Student: The target is a copper-binding protein from Pseudomonadota.

Target sequence: MPRTVIVATALALSLPIATTHAETSKATTARKADLADRVAGTYKGAVISDARGSSRDNVTITVTRVSANKVEIKSAYARIPTVTIPLEKAMDAILAARGPHVFLLDTVRSPDRLDLTIDDASWSGTRVSIHAPK

Starting binder sequence: MSYFREDPEYGVYLFASKDGRVIILLRITEKGRIFLIIRAEASLSDKEVVKEFLEGLKKMIKIIEEAIQ

Predicted starting complex, target first:
């Protein structure tokens, strides 16, 4: 009989949005930002549970746009592989709810909070405010 | 209207209320691990949103109950 592991993710408080000033003027034919552009960034959080039932604080996830509405998820944590996730929008959320990976970011109520399930690992975290060096 | 979507091949189930104030994602992996993500913001005074929250939770409970039989 397989052992069933239950992992629950608690609701995190939303953080104030830190605005970075864009110095680049928009091109007249600039591509409209898609779902991947909206979620791209660096997130700090924790592995809630991985395939071995372990937890790990201070795990950083990098979300990078790789094509239209598609992102790469990358971390230094060995049990979260680098994967590509196609995104969709449902109501005010940007998410993936098809296939082996779950991605959830609520653009209105918690726009900096990200929840992931990558294979058998779950991770939750918040987008960091980046003081952009020039 | 609220909606419910499923991908039984990967064990992923999504409930979303009509205004997006309740989002519930359930993942049951091939190894039988259960992941539940809830993003909800509602007041008990907002009875419609509370009813949708309860509806979404009941759907996920039923899925889990069927999976363990």
């Amino acid at each position: 009989m397989p052992r069933t592991v239950i992992v629950a993710t608690a609701l995190a408080l939303s953080l104030p949005i830190a605005t970075t000033h864009a110095e680049t003027s928009k091109a007249t034919t600039a591509r409209k930002a898609d779902l991947a552009d909206r979620v791209a960034g660096t997130y700090k959080g924790a592995v809630i549970s991985d395939a071995r039932g372990s937890s790990r604080d201070n795990v950083t996830i990098t979300v990078t746009r790789v094509s239209a509405n598609k992102v790469e998820i990358k971390s230094a944590y060995a049990r979260i592989p680098t994967v590509t996730i196609p995104l969709e929008k449902a109501m005010d959320a940007i998410l993936a709810a098809r296939g082996p990976h779950v991605f959830l970011l609520d653009t209105v109520r918690s726009p900096d909070r990200l929840d992931l399930t990558i294979d058998d690992a779950s991770w939750s975290g918040t987008r960091v405010s980046i003081h952009a060096p020039k | 209207m609220s909606y419910f979507r499923e991908d039984p091949e990967y064990g992923v189930y999504l409930f979303a209320s009509k205004d997006g104030r309740v989002i519930i994602l359930l993942r049951i992996t091939e190894k039988g691990r259960i992941f539940l993500i809830i993003r909800a913001e509602a007041s008990l005074s907002d009875k419609e949103v509370v009813k949708e929250f309860l509806e979404g939770l009941k759907k996920m409970i039923k899925i889990i109950e069927e999976a363990i039989q």

Tutor: All structures and outcomes here are computed predictions, untested by experiment.

Student: What do R21H, R27V and R39I do to the binder?

Tutor: They give a poorer predicted binder, so the starting design remains our reference. Its R21 lies against target R109, R27 hydrogen-bonds to the target backbone at P100 and D119, and R39 forms a salt bridge with target D115. The variant cannot be placed reliably, so no single loss can be blamed.

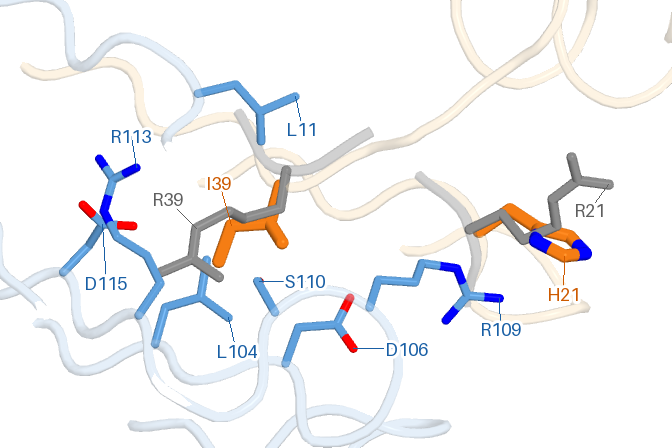
R39I and R21H overlaid on the reference pose near target R109 and D115, with old side chains gray, new ones orange and target residues blue. Throughout, dashed lines are the polar contacts of just the one model drawn; the text goes by what most predictions agree on, which may be fewer bonds.

Student: What about R33E with F35L?

Tutor: The modelled interaction gets weaker. Binder R33 normally hydrogen-bonds to target S49, D50 and D120, while F35 covers target T117 and S122. The new arrangement is uncertain, but glutamate may be repelled by those aspartates.

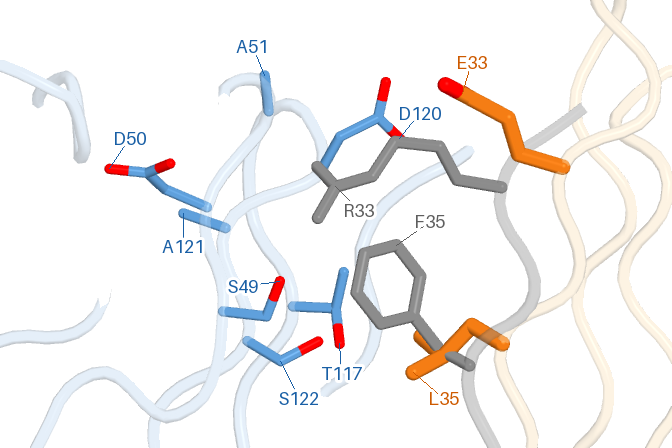
R33E and F35L with target S49, D50, T117 and D120.

Student: And T29E with I34W?

Tutor: That pair comes out behind in the prediction, with no dependable pose. Binder T29 hydrogen-bonds to target D120, again an awkward neighbour for glutamate. Binder I34 has no lasting target contact, though a bulky replacement could still matter.

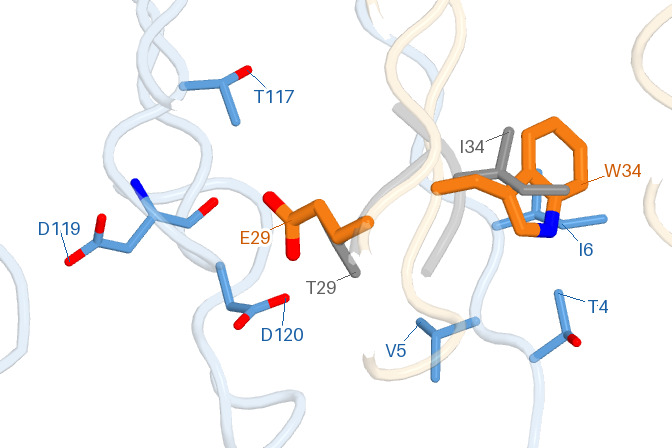
T29E and I34W overlaid on the reference pose, with target T117, D119 and D120.

Student: How do R5D and L36Y fare?

Tutor: They are predicted to be harmless, but are not kept. Binder position 5 trades a salt bridge with target E88 for one with R98, plausibly an even exchange. Position 36 engages the target in neither form.

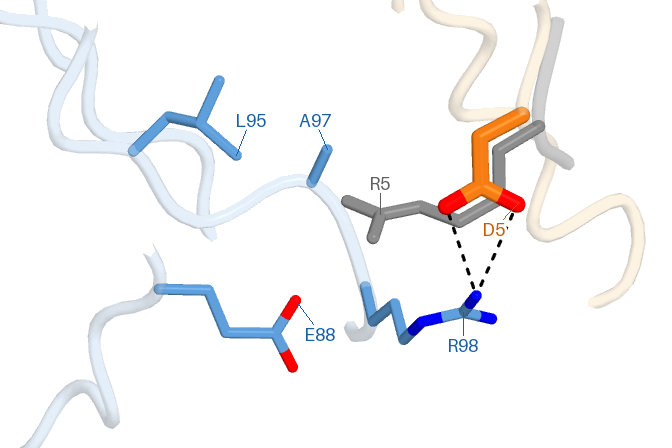
R5D with target E88 and R98.

Student: What about I34L and F35W?

Tutor: Predicted binding is about the same, and the reference stands. Binder W35 still covers target T117 and S122, suggesting either aromatic ring serves, while L34 gains no steady contact.

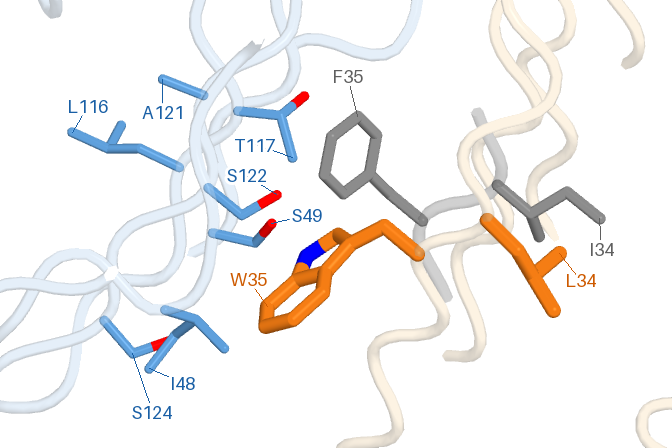
F35W and I34L with target T117, A121 and S122.

Student: What happens with L14D, I23M and L25V?

Tutor: This design is predicted to bind far more tightly and becomes the reference. On the binder's third strand, I23 touches only target L104, whereas the longer, flexible methionine also reaches D92, A93 and D106. Binder V25 retains target V102 and L104, and binder D14 keeps target L95 but loses A97. Elsewhere, binder Y3 gains a hydrogen bond to target E88 and R5 bonds to the target backbone at A96 and A97, although binder D7 loses its bond to target G99. Methionine's reach may help, but the three substitutions share the credit.

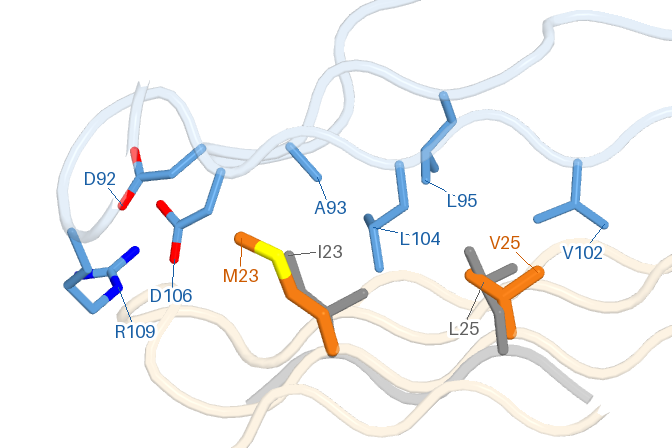
I23M and L25V with target D92, A93, V102, L104 and D106.

Student: How about E9I and R27Y?

Tutor: The modelled interaction gets much weaker, with no trustworthy placement. Binder E9 has no steady partner, but R27 lies against target P100 and V102 and bonds to the P100 backbone, a combination tyrosine may not reproduce.

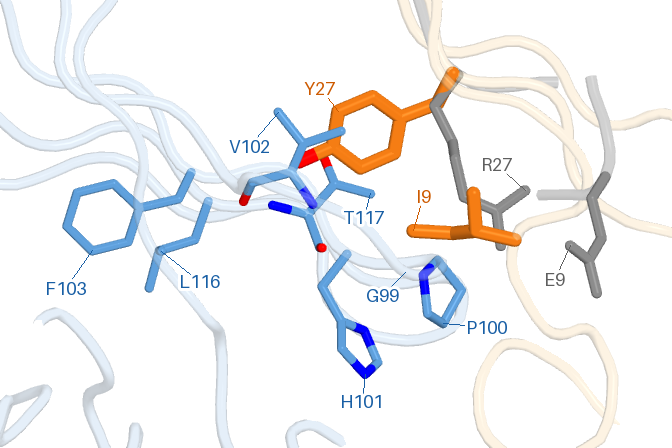
R27Y and E9I overlaid on the reference pose near target P100 and V102.

Student: And R5Q, A16Y and E41Q?

Tutor: They make a far poorer predicted binder, whose contacts are unclear. In the reference, R5 pairs with target E88, A16 touches target M91, and E41 has no stable contact. Lost charge or crowding by tyrosine could be responsible.

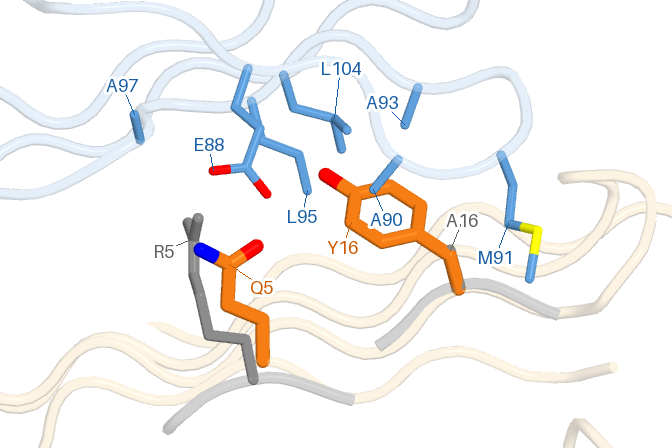
R5Q and A16Y overlaid on the reference pose near target E88, M91 and A97.

Student: What does the round with R21Y and R27V show?

Tutor: Binding is predicted to be much weaker, and the pose is unresolved. Binder R21 ordinarily rests on target R109. Valine's side chain cannot supply R27's hydrogen bond to target P100, a plausible cost, although R27 is not changed alone.

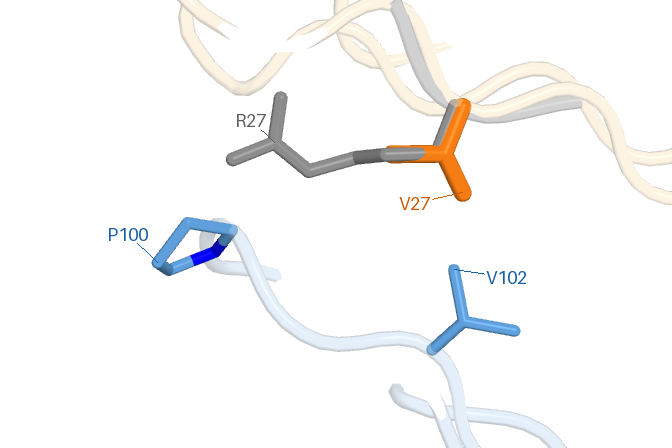
R27V overlaid on the reference pose beside target P100 and V102.

Student: What about D7E and M23L?

Tutor: Together they are predicted to be harmful. Binder E7 settles against target R98, which D7 only grazes, but L23 loses methionine's contact with target D92. The branched side chain may lack the reach.

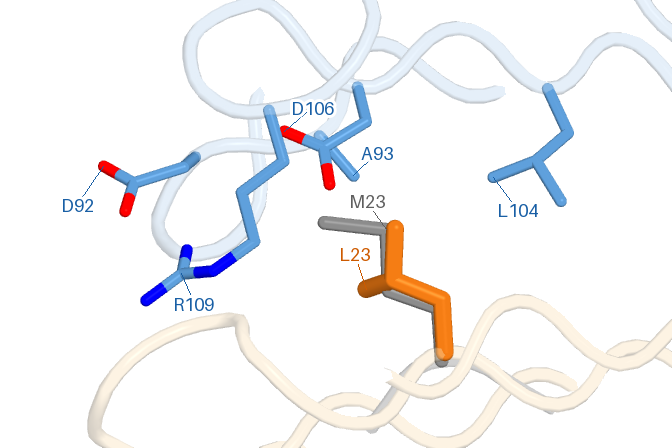
M23L with target D92, A93, L104 and D106.

Student: And R5D, D7P and D19E?

Tutor: These come out far behind in the prediction, without a credible pose. Binder D7 and D19 only skim the target, whereas R5 now bonds to its backbone. Since R5D is tolerated in an earlier round, the cause may be those newer bonds or proline distorting the first strand.

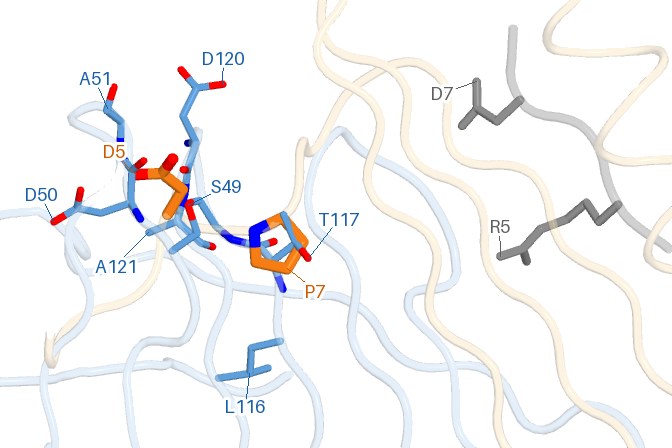
R5D and D7P overlaid on the reference pose, with target S49, D50, T117 and D120.

Student: How do R39Y and E41M do?

Tutor: The variant is predicted to bind far more weakly, and its placement is uncertain. Binder E41 has no regular partner, but R39 hydrogen-bonds to target L104, S110 and R113 and pairs with D115. Neutral tyrosine probably cannot sustain that network.

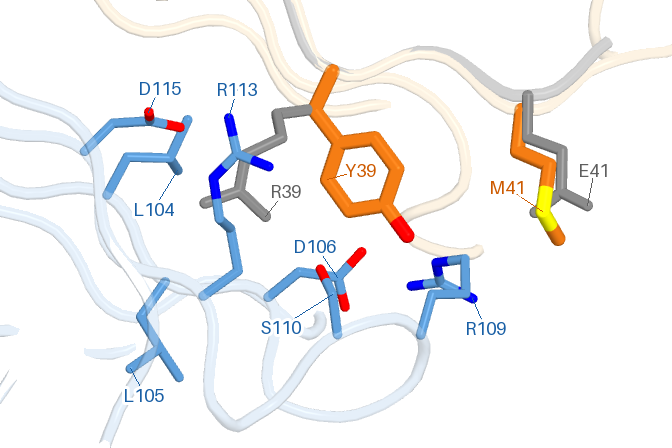
R39Y and E41M overlaid on the reference pose near target L104, S110, R113 and D115.

Student: What if two loop charges swap, through D19R and R21D?

Tutor: That gives a better predicted binder, and both substitutions carry forward. Binder R21 puts a positive charge against target R109, whereas D21 forms a salt bridge with it. Binder R19 adds a backbone hydrogen bond to the same residue. Complementary charge is a likely explanation, though neither substitution is isolated.

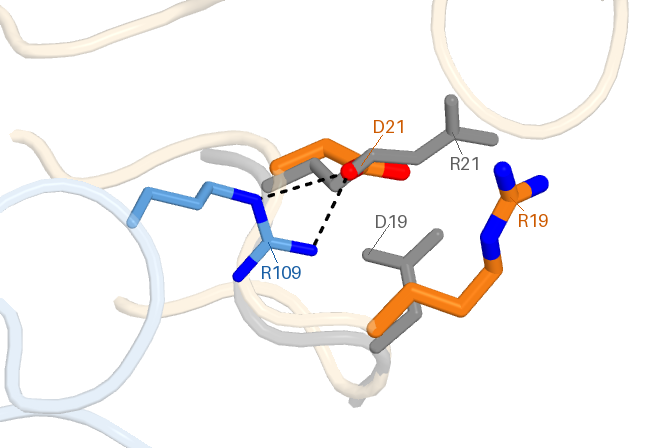
D19R and R21D with target R109.

Student: What about Y10Q and M23K?

Tutor: The modelled interaction gets far weaker, and the binder shifts. Its K23 gains a salt bridge with target D106 but loses L104, while Q10 only brushes target G99 and P100, where the tyrosine rests. The new charge pair apparently cannot repay the lost packing.

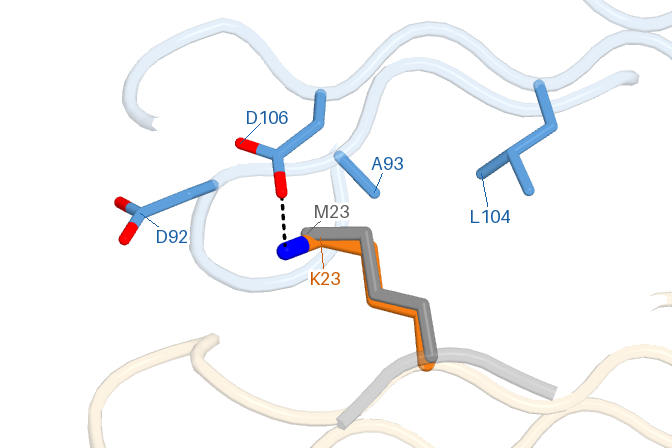
M23K with target D92, A93, L104 and D106.

Student: And A16V, K31F and R39M?

Tutor: They are predicted to be very harmful, leaving no reliable pose. Valine adds bulk beside target M91, and the other substitutions remove the charges that pair binder K31 with target D120 and binder R39 with target D115. Nonpolar replacements probably suit those acids poorly.

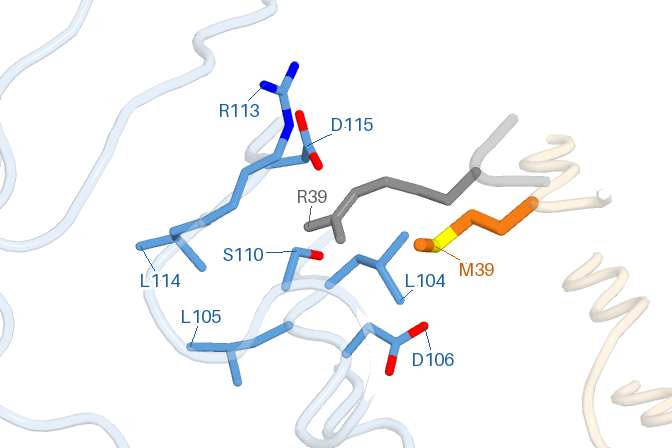
R39M with target L104, S110, R113 and D115.

Student: How about Y3W, R5Q and A16L?

Tutor: This variant comes out behind in the prediction. Binder L16 extends its contact from target M91 to A90 and A93, but W3 loses tyrosine's hydrogen bond to target E88. Binder Q5 bonds to E88 instead of the target backbone. The extra packing seems not to compensate.

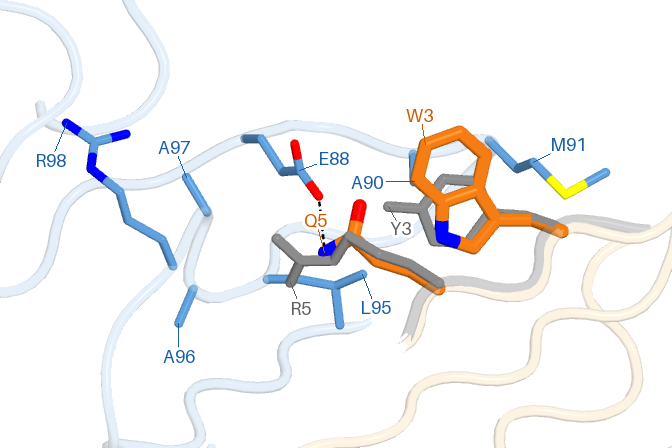
Y3W and R5Q with target E88, A90, M91, A96 and A97.

Student: What does M23Y do alone?

Tutor: The design is predicted to bind more tightly and becomes the reference. Binder Y23 keeps contact with target A93, L104 and D106, adds M91, and hydrogen-bonds to the backbone of D92 and A93. A broad ring with a hydroxyl appears to suit this partly polar patch, despite some lost packing at binder Y3 and V25.

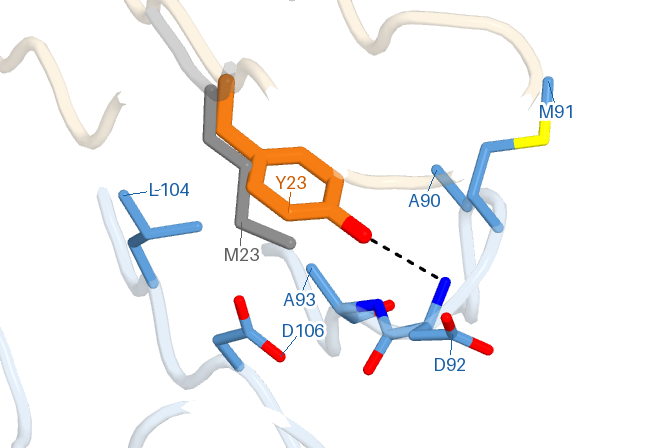
M23Y with target M91, D92, A93, L104 and D106.

Student: And Y23M with F35D?

Tutor: The result is a much poorer predicted binder, with a shifted pose. Methionine gives up tyrosine's hydrogen bonds, while binder D35 loses the ring's packing on target T117, D120 and S122 and sits near the like-charged target D50.

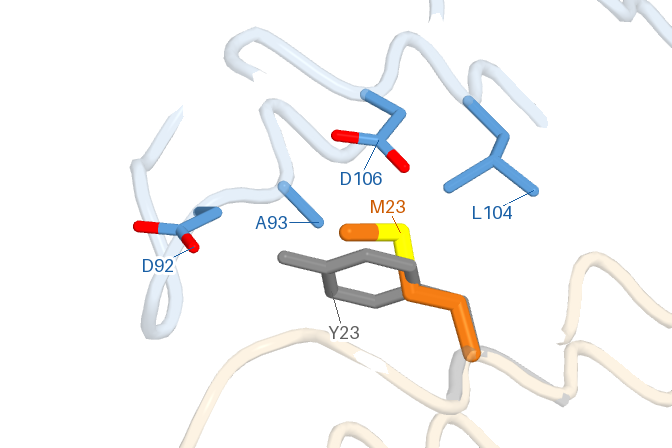
Y23M with target D92, A93, L104 and D106, the earlier binder overlaid on the new pose.

Student: What about F35D by itself?

Tutor: It is predicted to bind far more weakly, even with binder Y23 present. No pose is dependable, but replacing an aromatic ring with a small acid near target D120 probably sacrifices packing and adds repulsion.

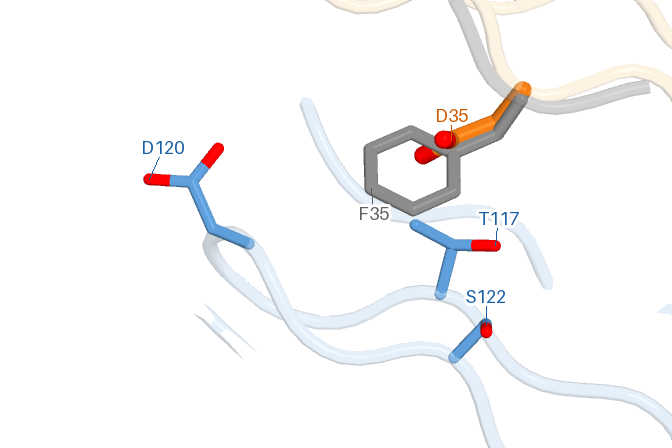
F35D overlaid on the reference pose beside target T117, D120 and S122.

Student: Which design is best overall?

Tutor: The one from the M23Y round, which has a confidently modelled interface and is predicted to bind far more tightly than the start. It carries L14D, D19R, R21D, I23Y and L25V.

Its sequence: MSYFREDPEYGVYDFASKRGDVYIVLRITEKGRIFLIIRAEASLSDKEVVKEFLEGLKKMIKIIEEAIQ

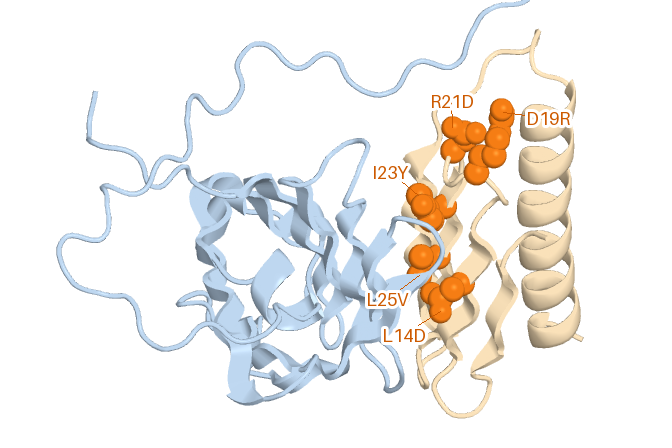
The whole final complex, with the target pale blue, the binder pale orange and side chains that differ from the start as orange spheres.

Student: So what does this target want from a binder?

Tutor: The clearest evidence concerns binder positions 23 and 35, each changed alone. The predictions favor tyrosine at 23, combining packing with bonds to the target backbone, and an aromatic ring at 35 over target T117 and S122.

Combined substitutions suggest the rest: an acid at binder position 21 facing target R109, tyrosine at 10 against target G99 and P100, and arginines at 5, 27, 33 and 39. All these arginines bond to the target backbone, and the last two also pair with target D120 and D115, respectively. The predictions disfavor acids near target D50 and D120, uncharged replacements for binder R27 or R39, and trading packing at position 23 for a salt bridge.